Side-chain choices in a minibinder against a fatty-acid binding protein

A threonine flanked by a leucine and a methionine marks a helical patch on the target, a protein containing a cytosolic fatty-acid binding domain. A 93-residue minibinder is modelled against this patch and altered one substitution at a time. All structures and binding effects described here are computed, and only experiment could confirm them.

Target sequence: MATIQQLEGRWRLVDSKGFDDYMKELGVGLTMRKMGAMAKPDCIITLEGQKLNIKTESTLKTTQFSCTLGEKFEETTADGRKTQTVCSFVDGALVQHQEWDGKESTITRKLKDGKLVVECVMNNVTCTRVYEKVE

Starting binder sequence: QNIFKELGAYLSPIEEGEYKLGYEDENGEEYEIGMNLEGDEPEFYDYSEEIIEIIMKNFEKEFNVKFKSFEQFKEIALKIAKAIVEEYKRENQ

Structure prediction before any mutation:
């Protein structure tokens, strides 16, 4: 079972399945979905004590958030939602739970075979994105 | 006639497979370029670099993105325009 410290670093997207369907479920417009599908971002995860920062960098856009594990905060997502978000580390996975307008979505990040596997779920829609470590 | 405002601008048909991508600024000034969206090799036509830069800058502002070159903008805009047209046709069949 991985530790949260093992998730730290810069990770580069190498595989994506279901992302367009997930964005569509979120209510993301066609233009934003197509730009999202064409992006090949890096995900930078840093942790200092209980303070988590996740930064997503691509040639088109950079977004990030900072929070304390277990504490609810307001997140402005890349697609413009304002969510009430809690991040926690459970059973070797970093779990990001978002709530807004009576809706919810969960993003789970864990290690598998040295790769960062990110699973995004809303309703019956699941997206899986796989990242490899960059240095 | 403005079918789509998806690109921070409007997208209007001209004839089979050809569309114009246009932008109207706050003063009512219109900036347009032509697009051939047929096949696997879409392209811009009938434009100046000044007009495409204006449209690109508006797109960057509308979607909070930054293009590294006009070529990157052209590639992305043409692919998105084709996808929008295909989705519009599918939904209106």
């Amino acid at each position: 079972m991985a530790t949260i410290q093992q998730l730290e670093g810069r990770w580069r997207l190498v595989d994506s399945k279901g992302f367009d369907d997930y964005m569509k479920e979120l209510g993301v417009g066609l233009t934003m979905r197509k730009m999202g599908a064409m992006a090949k971002p890096d995900c930078i995860i840093t942790l200092e004590g209980q303070k988590l920062n996740i930064k997503t960098e691509s040639t088109l856009k950079t977004t990030q958030f900072s929070c304390t594990l277990g504490e609810k905060f307001e997140e402005t997502t890349a697609d413009g939602r304002k969510t009430q978000t809690v991040c926690s580390f459970v059973d070797g996975a970093l779990v990001q739970h978002q709530e807004w307008d009576g809706k919810e979505s969960t993003i789970t990040r864990k290690l598998k075979d040295g790769k960062l596997v990110v699973e995004c779920v809303m309703n019956n829609v699941t997206c899986t994105r796989v990242y490899e470590k960059v240095e | 006639q403005n079918i789509f405002k998806e690109l921070g601008a409007y997208l209007s048909p001209i004839e089979e497979g050809e569309y114009k991508l246009g932008y109207e600024d706050e003063n009512g000034e219109e900036y347009e370029i032509g697009m051939n969206l047929e096949g696997d090799e879409p392209e811009f036509y009938d434009y100046s670099e000044e007009i495409i830069e204006i449209i690109m800058k508006n797109f960057e502002k509308e979607f909070n993105v930054k293009f590294k070159s006009f070529e990157q903008f052209k590639e992305i805009a043409l692919k998105i325009a084709k996808a929008i047209v295909e989705e519009y046709k599918r939904e209106n069949q």

The threonine is target T31. At the start it touches binder F59 and F63 in the first helix and I80 in the second, and forms a backbone hydrogen bond with binder E6. Nearby, a binder loop rests against target L60. Each design is compared with the incumbent, the best design so far.

Design 1. F59I replaces a phenylalanine in the binder's first helix that lies against target T31 and M35. The binder is now predicted to bind less readily, and F59 stays. The variant cannot be placed on the target with confidence, so its contacts are unknown. The shorter, branched isoleucine may fail to fill the space the ring occupied.

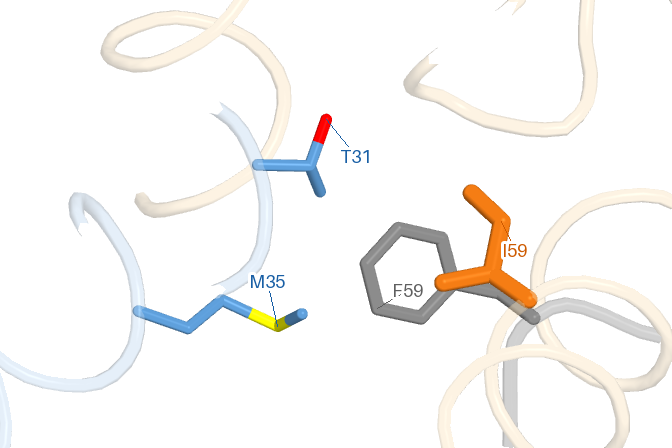
F59I beside target T31 and M35, with the old side chain in gray, the new one in orange and target residues in blue. The close-ups each come from a single predicted structure, whose polar contacts are dashed; the text counts only contacts that most of the models share.

Design 2. V65W puts tryptophan in a binder loop, where valine touches target M35 and L60. Computed binding comes out far weaker than for the incumbent, and the substitution is dropped. No reliable bound arrangement emerges. A plausible reading is that the indole ring is too large for a space that suits valine.

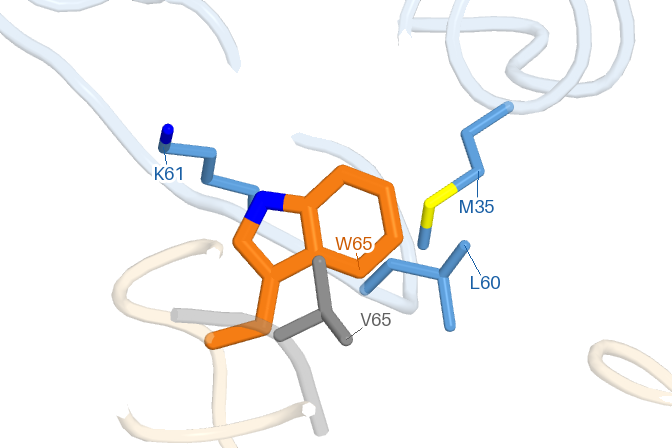
V65W with target M35, L60 and K61.

Design 3. V65E exchanges the same valine, next to target M35 and L60, for glutamate. This is expected to weaken binding greatly, so V65 remains. The placement is again uncertain, but burying a charge between nonpolar side chains is usually costly. Together, the two variants suggest that this position needs a residue both compact and hydrophobic.

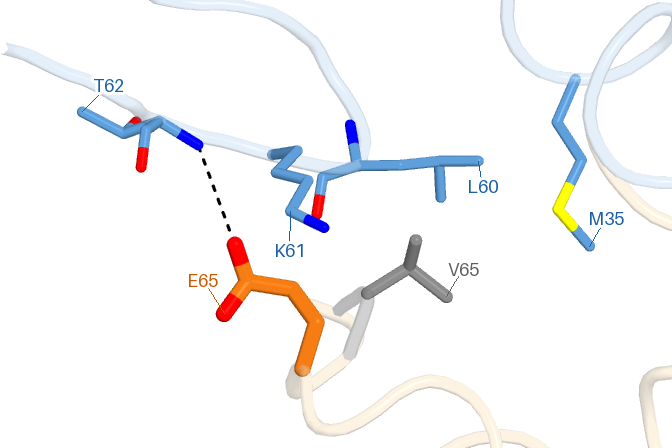
V65E with target M35, L60, K61 and T62.

Design 4. I80Q alters an isoleucine in the binder's second helix that rests on target T31. If we introduce it, the prediction is much looser binding, and I80 is kept. There is no trustworthy complex to inspect. Glutamine probably brings an amide that needs water or hydrogen-bond partners into a spot better served by hydrocarbon.

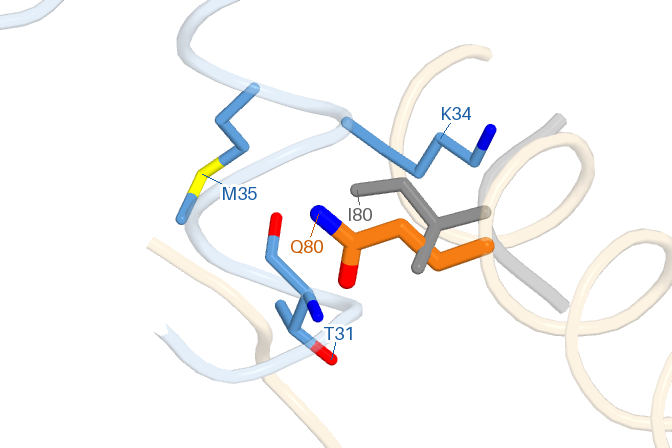
I80Q laid onto the earlier design's pose, with target T31, K34 and M35.

Design 5. L7G removes the side chain of a binder loop leucine that only grazes target T31. The modelled binder now binds more readily and becomes the incumbent. G7 makes no lasting contact, but the interface shifts. Binder E87 gains salt bridges to target K24 and K34 while approaching the like-charged D20. Binder F59 leaves target T31 and M35, and binder E6 loses its backbone hydrogen bond to T31. Glycine's flexibility may let the binder settle into a better overall position.

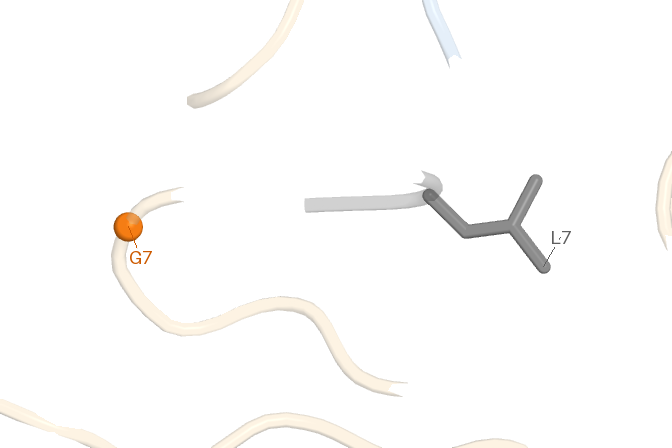
L7G, with the old binder laid onto the new pose and no target residue near enough to draw.

Design 6. K68T shortens a binder loop lysine that brushes target T59. Predicted binding comes out about equal to the incumbent's, and the substitution is not retained. The threonine has no stable target contact, and binder I76 loses touch with target M38. The lysine apparently contributes little.

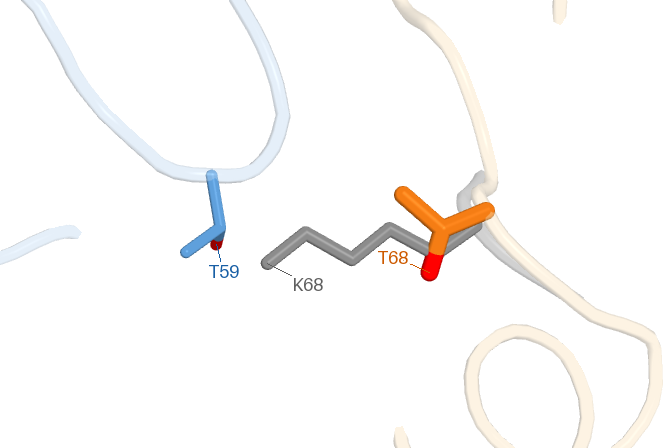
K68T with target T59.

Design 7. E6H replaces a glutamate in the binder's first strand. In the incumbent, E6 lies against target G29, L30 and T31 and hydrogen-bonds to the backbone of L30 and T31, as well as to the T31 side chain. The substitution is expected to weaken binding sharply and is discarded. The variant has no dependable placement. A carboxylate is well suited to accepting hydrogen bonds from exposed amides at the start of a helix, a role histidine probably cannot reproduce.

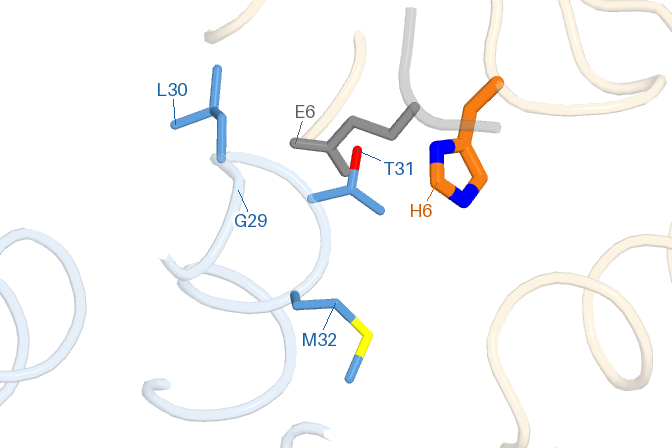
E6H with target G29, L30, T31 and M32.

Design 8. N64Q adds a methylene to a binder loop asparagine that contacts target K61. If we introduce it, we see tighter computed binding, and L7G/N64Q becomes the incumbent. Q64 only skims target K61 and A78, while binder E87 gains packing against target K34. These small changes do not clearly explain the improvement.

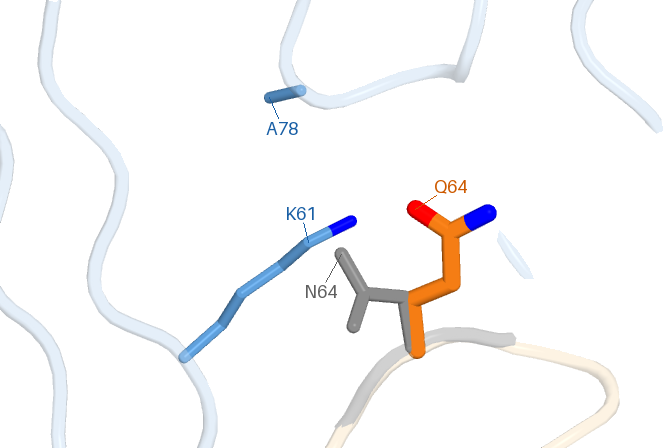
N64Q with target K61 and A78.

Design 9. E6Q makes a neutral amide of the binder carboxylate that touches target G29 and L30 and hydrogen-bonds to L30 and T31. The binder is now predicted to bind far less readily, so E6 stays. Q6 holds no steady contact, and binder E87 loses its salt bridges to target K24 and R33. New contacts, including a hydrogen bond from binder Q72 to target T59, evidently do not compensate. Since glutamine nearly matches glutamate in size, the charge and the paired acceptor oxygens are likely what matter.

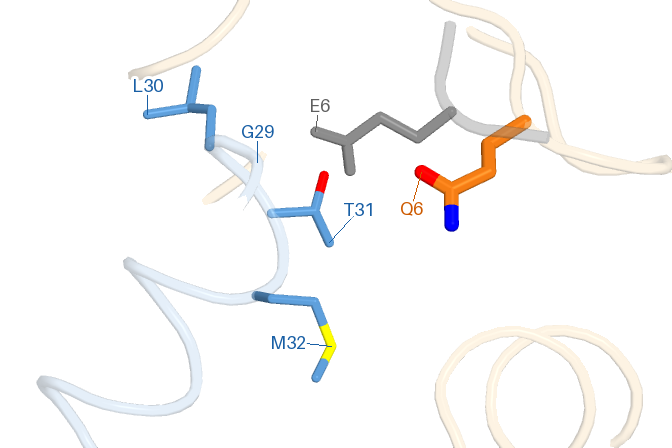
E6Q with target G29, L30, T31 and M32.

Design 10. E6H returns, now alongside N64Q, replacing the glutamate bonded to target L30 and T31. Modelled binding comes out far weaker than for the incumbent, which stands. H6 finds no lasting partner, and binder E87 loses its salt bridge to target K24. The likely cause is again the missing hydrogen bonds at the start of the target helix.

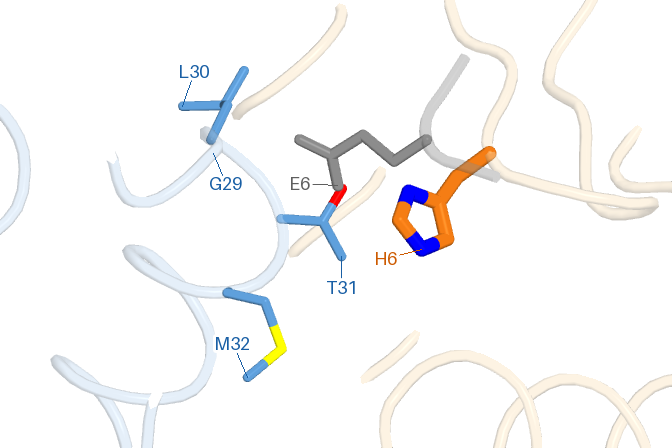
E6H beside target G29, L30, T31 and M32.

Design 11. K5L replaces a lysine in the binder's first strand that has no regular contact with the target. It is expected to improve binding greatly, and K5L/L7G/N64Q becomes the incumbent. L5 settles against target L30, while neighbouring E6 gains packing on target T31 and a hydrogen bond to the backbone of M32. Binder F59 returns to target T31, although binder I80 leaves target K34. The leucine pair probably buries nonpolar surface and also helps seat the glutamate.

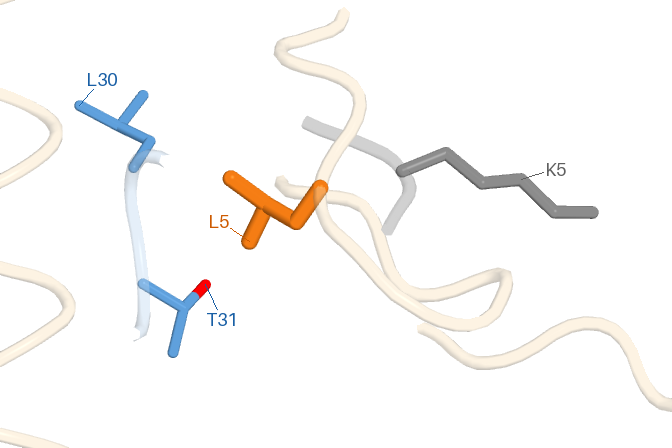
K5L with target L30 and T31.

Design 12. E6D keeps the charge but shortens the binder side chain that now reaches the backbone of target L30, T31 and M32. If we introduce it, predicted binding loosens, and E6 is retained. D6 preserves the bonds to T31 and M32 but misses that to L30. The penalty is milder than with glutamine or histidine, suggesting that the carboxylate does most of the work and glutamate's length completes the fit.

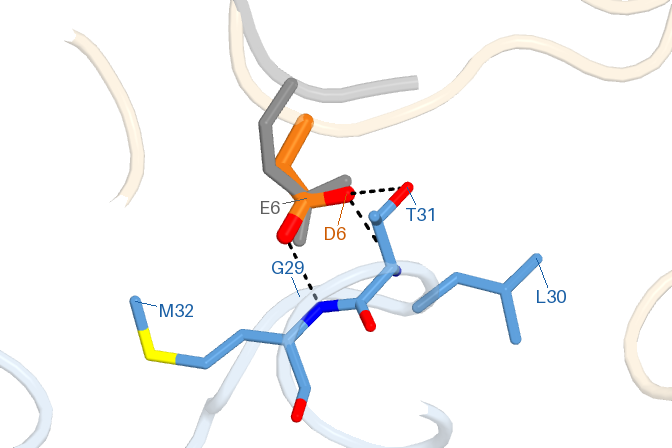
E6D with target G29, L30, T31 and M32.

Design 13. I84V trims an isoleucine in the binder's second helix that spans target L30 and T31. The modelled binder now binds less readily, and I84 stays. Valine reaches L30 but not T31. That lost packing seems to outweigh gains elsewhere, such as binder V65 meeting target M35 and binder I76 meeting target M38.

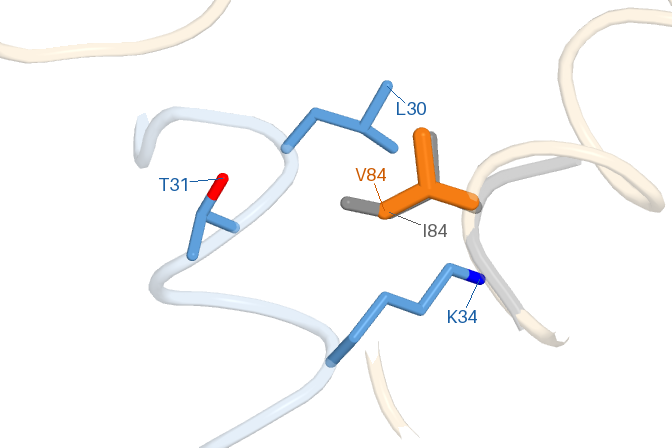
I84V with target L30, T31 and K34.

Design 14. I76F places a ring in the binder's second helix, where isoleucine touches target L60. Computed binding comes out weaker than for the incumbent, and the substitution is dropped. F76 contacts target M35 as well as L60, but binder I80 shifts from target T31 to K34. The extra bulk may disturb its neighbour's fit, so an added contact need not be a net gain.

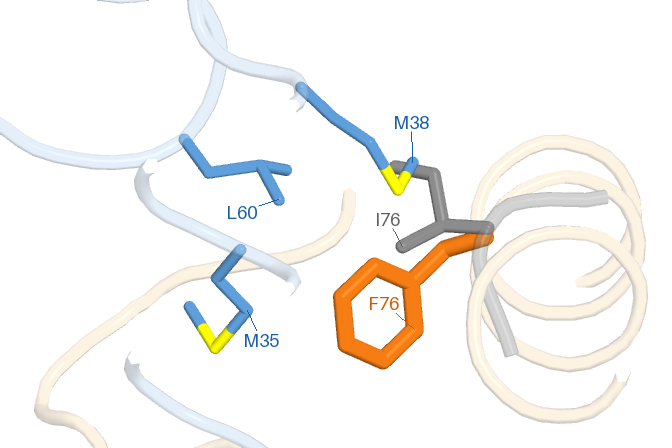
I76F with target M35, M38 and L60.

Design 15. Q64Y exchanges the binder loop glutamine, in light contact with target K61, for tyrosine. This is expected to weaken binding, so Q64 remains. The ring reaches target M32 and G80, while binder L5 parts from target L30 and binder I80 from target T31. Accommodating tyrosine may tilt the binder away from more useful packing.

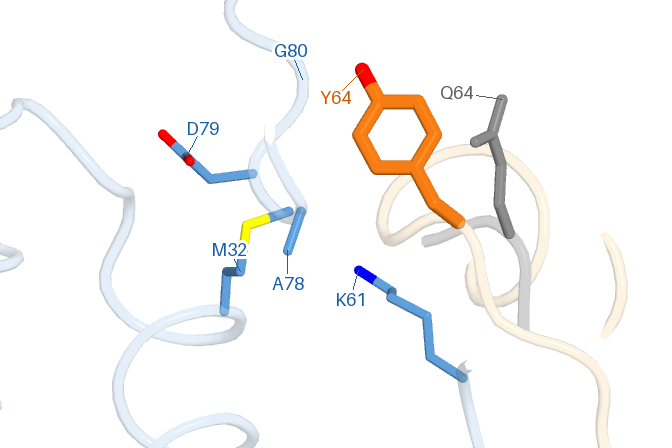
Q64Y with target M32, K61, A78, D79 and G80.

Design 16. A9F enlarges an alanine in the binder's second strand that has no persistent target contact. If we introduce it, predicted binding holds steady, and the incumbent is unchanged. F9 does not engage the target either, and binder I80 slips off target T31. The ring probably lies outside the interface. The result also cautions against blaming other outcomes on that I80 contact alone.

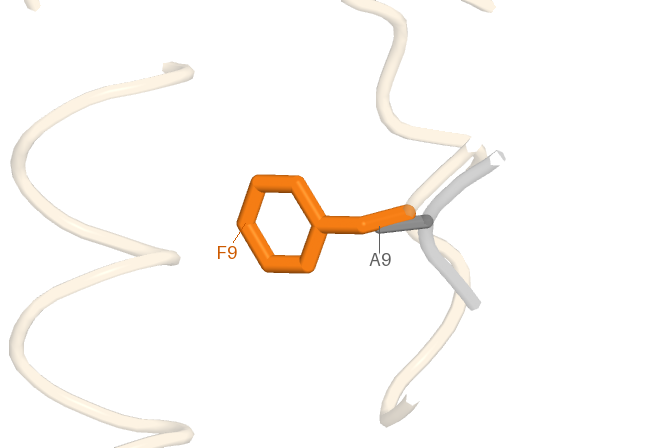
A9F, with no target residue close enough to draw.

Design 17. G8K gives a long, charged side chain to a binder loop glycine that has no stable target contact. The binder is now predicted to bind less readily, and G8 is kept. K8 finds no partner. Binder E6 gains packing on target L30, but binder L5 leaves it, binder I80 leaves target T31, and binder F63 loses its backbone hydrogen bond to target K61. The loop may depend on a conformation that glycine adopts more easily.

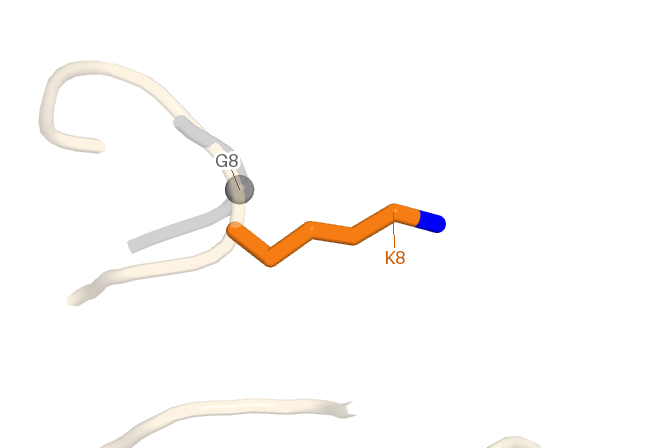
G8K, with no target residue near enough to show.

Design 18. L5M substitutes methionine for the binder leucine resting on target L30. Modelled binding comes out far weaker than for the incumbent, so L5 stays. M5 makes no lasting contact, and although binder F4 moves against L30, binder E6 loses its hydrogen bonds to the backbone of target L30 and M32. Hydrophobicity alone seems insufficient. Leucine's branched shape may steady this strand in a way that flexible methionine and lysine do not.

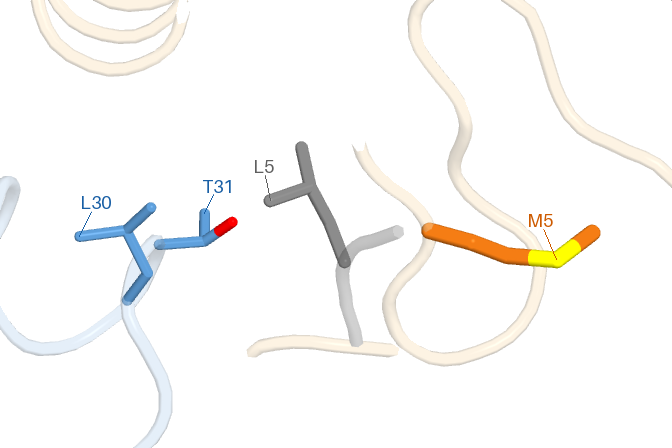
L5M with target L30 and T31.

Design 19. E6Q is repeated with L5 present, where the binder glutamate hydrogen-bonds to target L30, T31 and M32. It is expected to weaken binding greatly and is not adopted. Q6 only brushes target G29 through M32, and binder L5 loses its hold on L30. Taken with L5M, this suggests that binder positions 5 and 6 support each other.

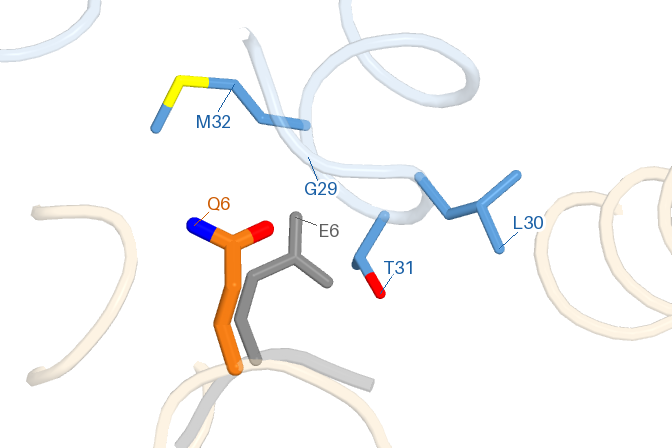
E6Q beside target G29, L30, T31 and M32.

The best design overall is K5L/L7G/N64Q. It is predicted to bind far better than the starting binder, and its interface is modelled with confidence.

Final binder sequence: QNIFLEGGAYLSPIEEGEYKLGYEDENGEEYEIGMNLEGDEPEFYDYSEEIIEIIMKNFEKEFQVKFKSFEQFKEIALKIAKAIVEEYKRENQ

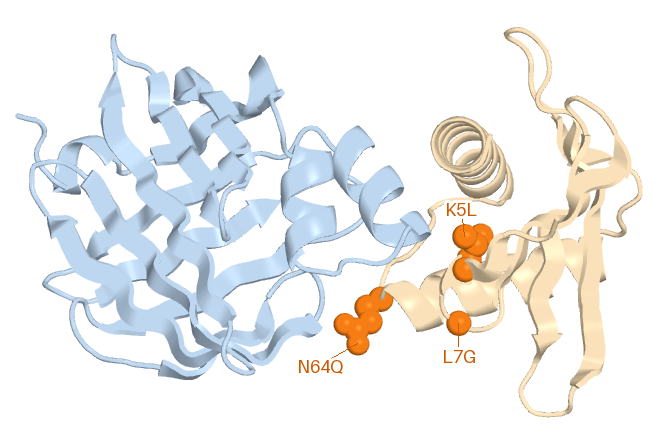
The whole final complex, with the target in pale blue, the binder in pale orange and the side chains changed by K5L/L7G/N64Q as orange spheres.

Against this target, the predictions favor a carboxylate that reaches the backbone of target L30, T31 and M32, with a branched hydrophobic neighbour covering L30. Binder E6 and L5 supply this pair, and glycine is preferred at positions 7 and 8 in the adjoining loop. Binder F59, F63, I80 and I84 together cover target L30, T31, M32, M35 and M38, while binder V65, F67 and I76 gather around target L60. Glutamine is the favored residue of those tried at binder position 64, for reasons that remain unclear. Binder E87 forms salt bridges with target R33 and K34, and binder E91 with target K24, although no substitution tests their value.

The predictions disfavor neutralizing or shortening binder E6, placing a flexible chain at position 5, and making position 65 or 80 polar. They also disfavor smaller side chains at 59 and 84 and aromatic bulk at 64, 65 and 76. The preferred binder surrounds one well-placed glutamate with nonpolar side chains that closely fit the available space.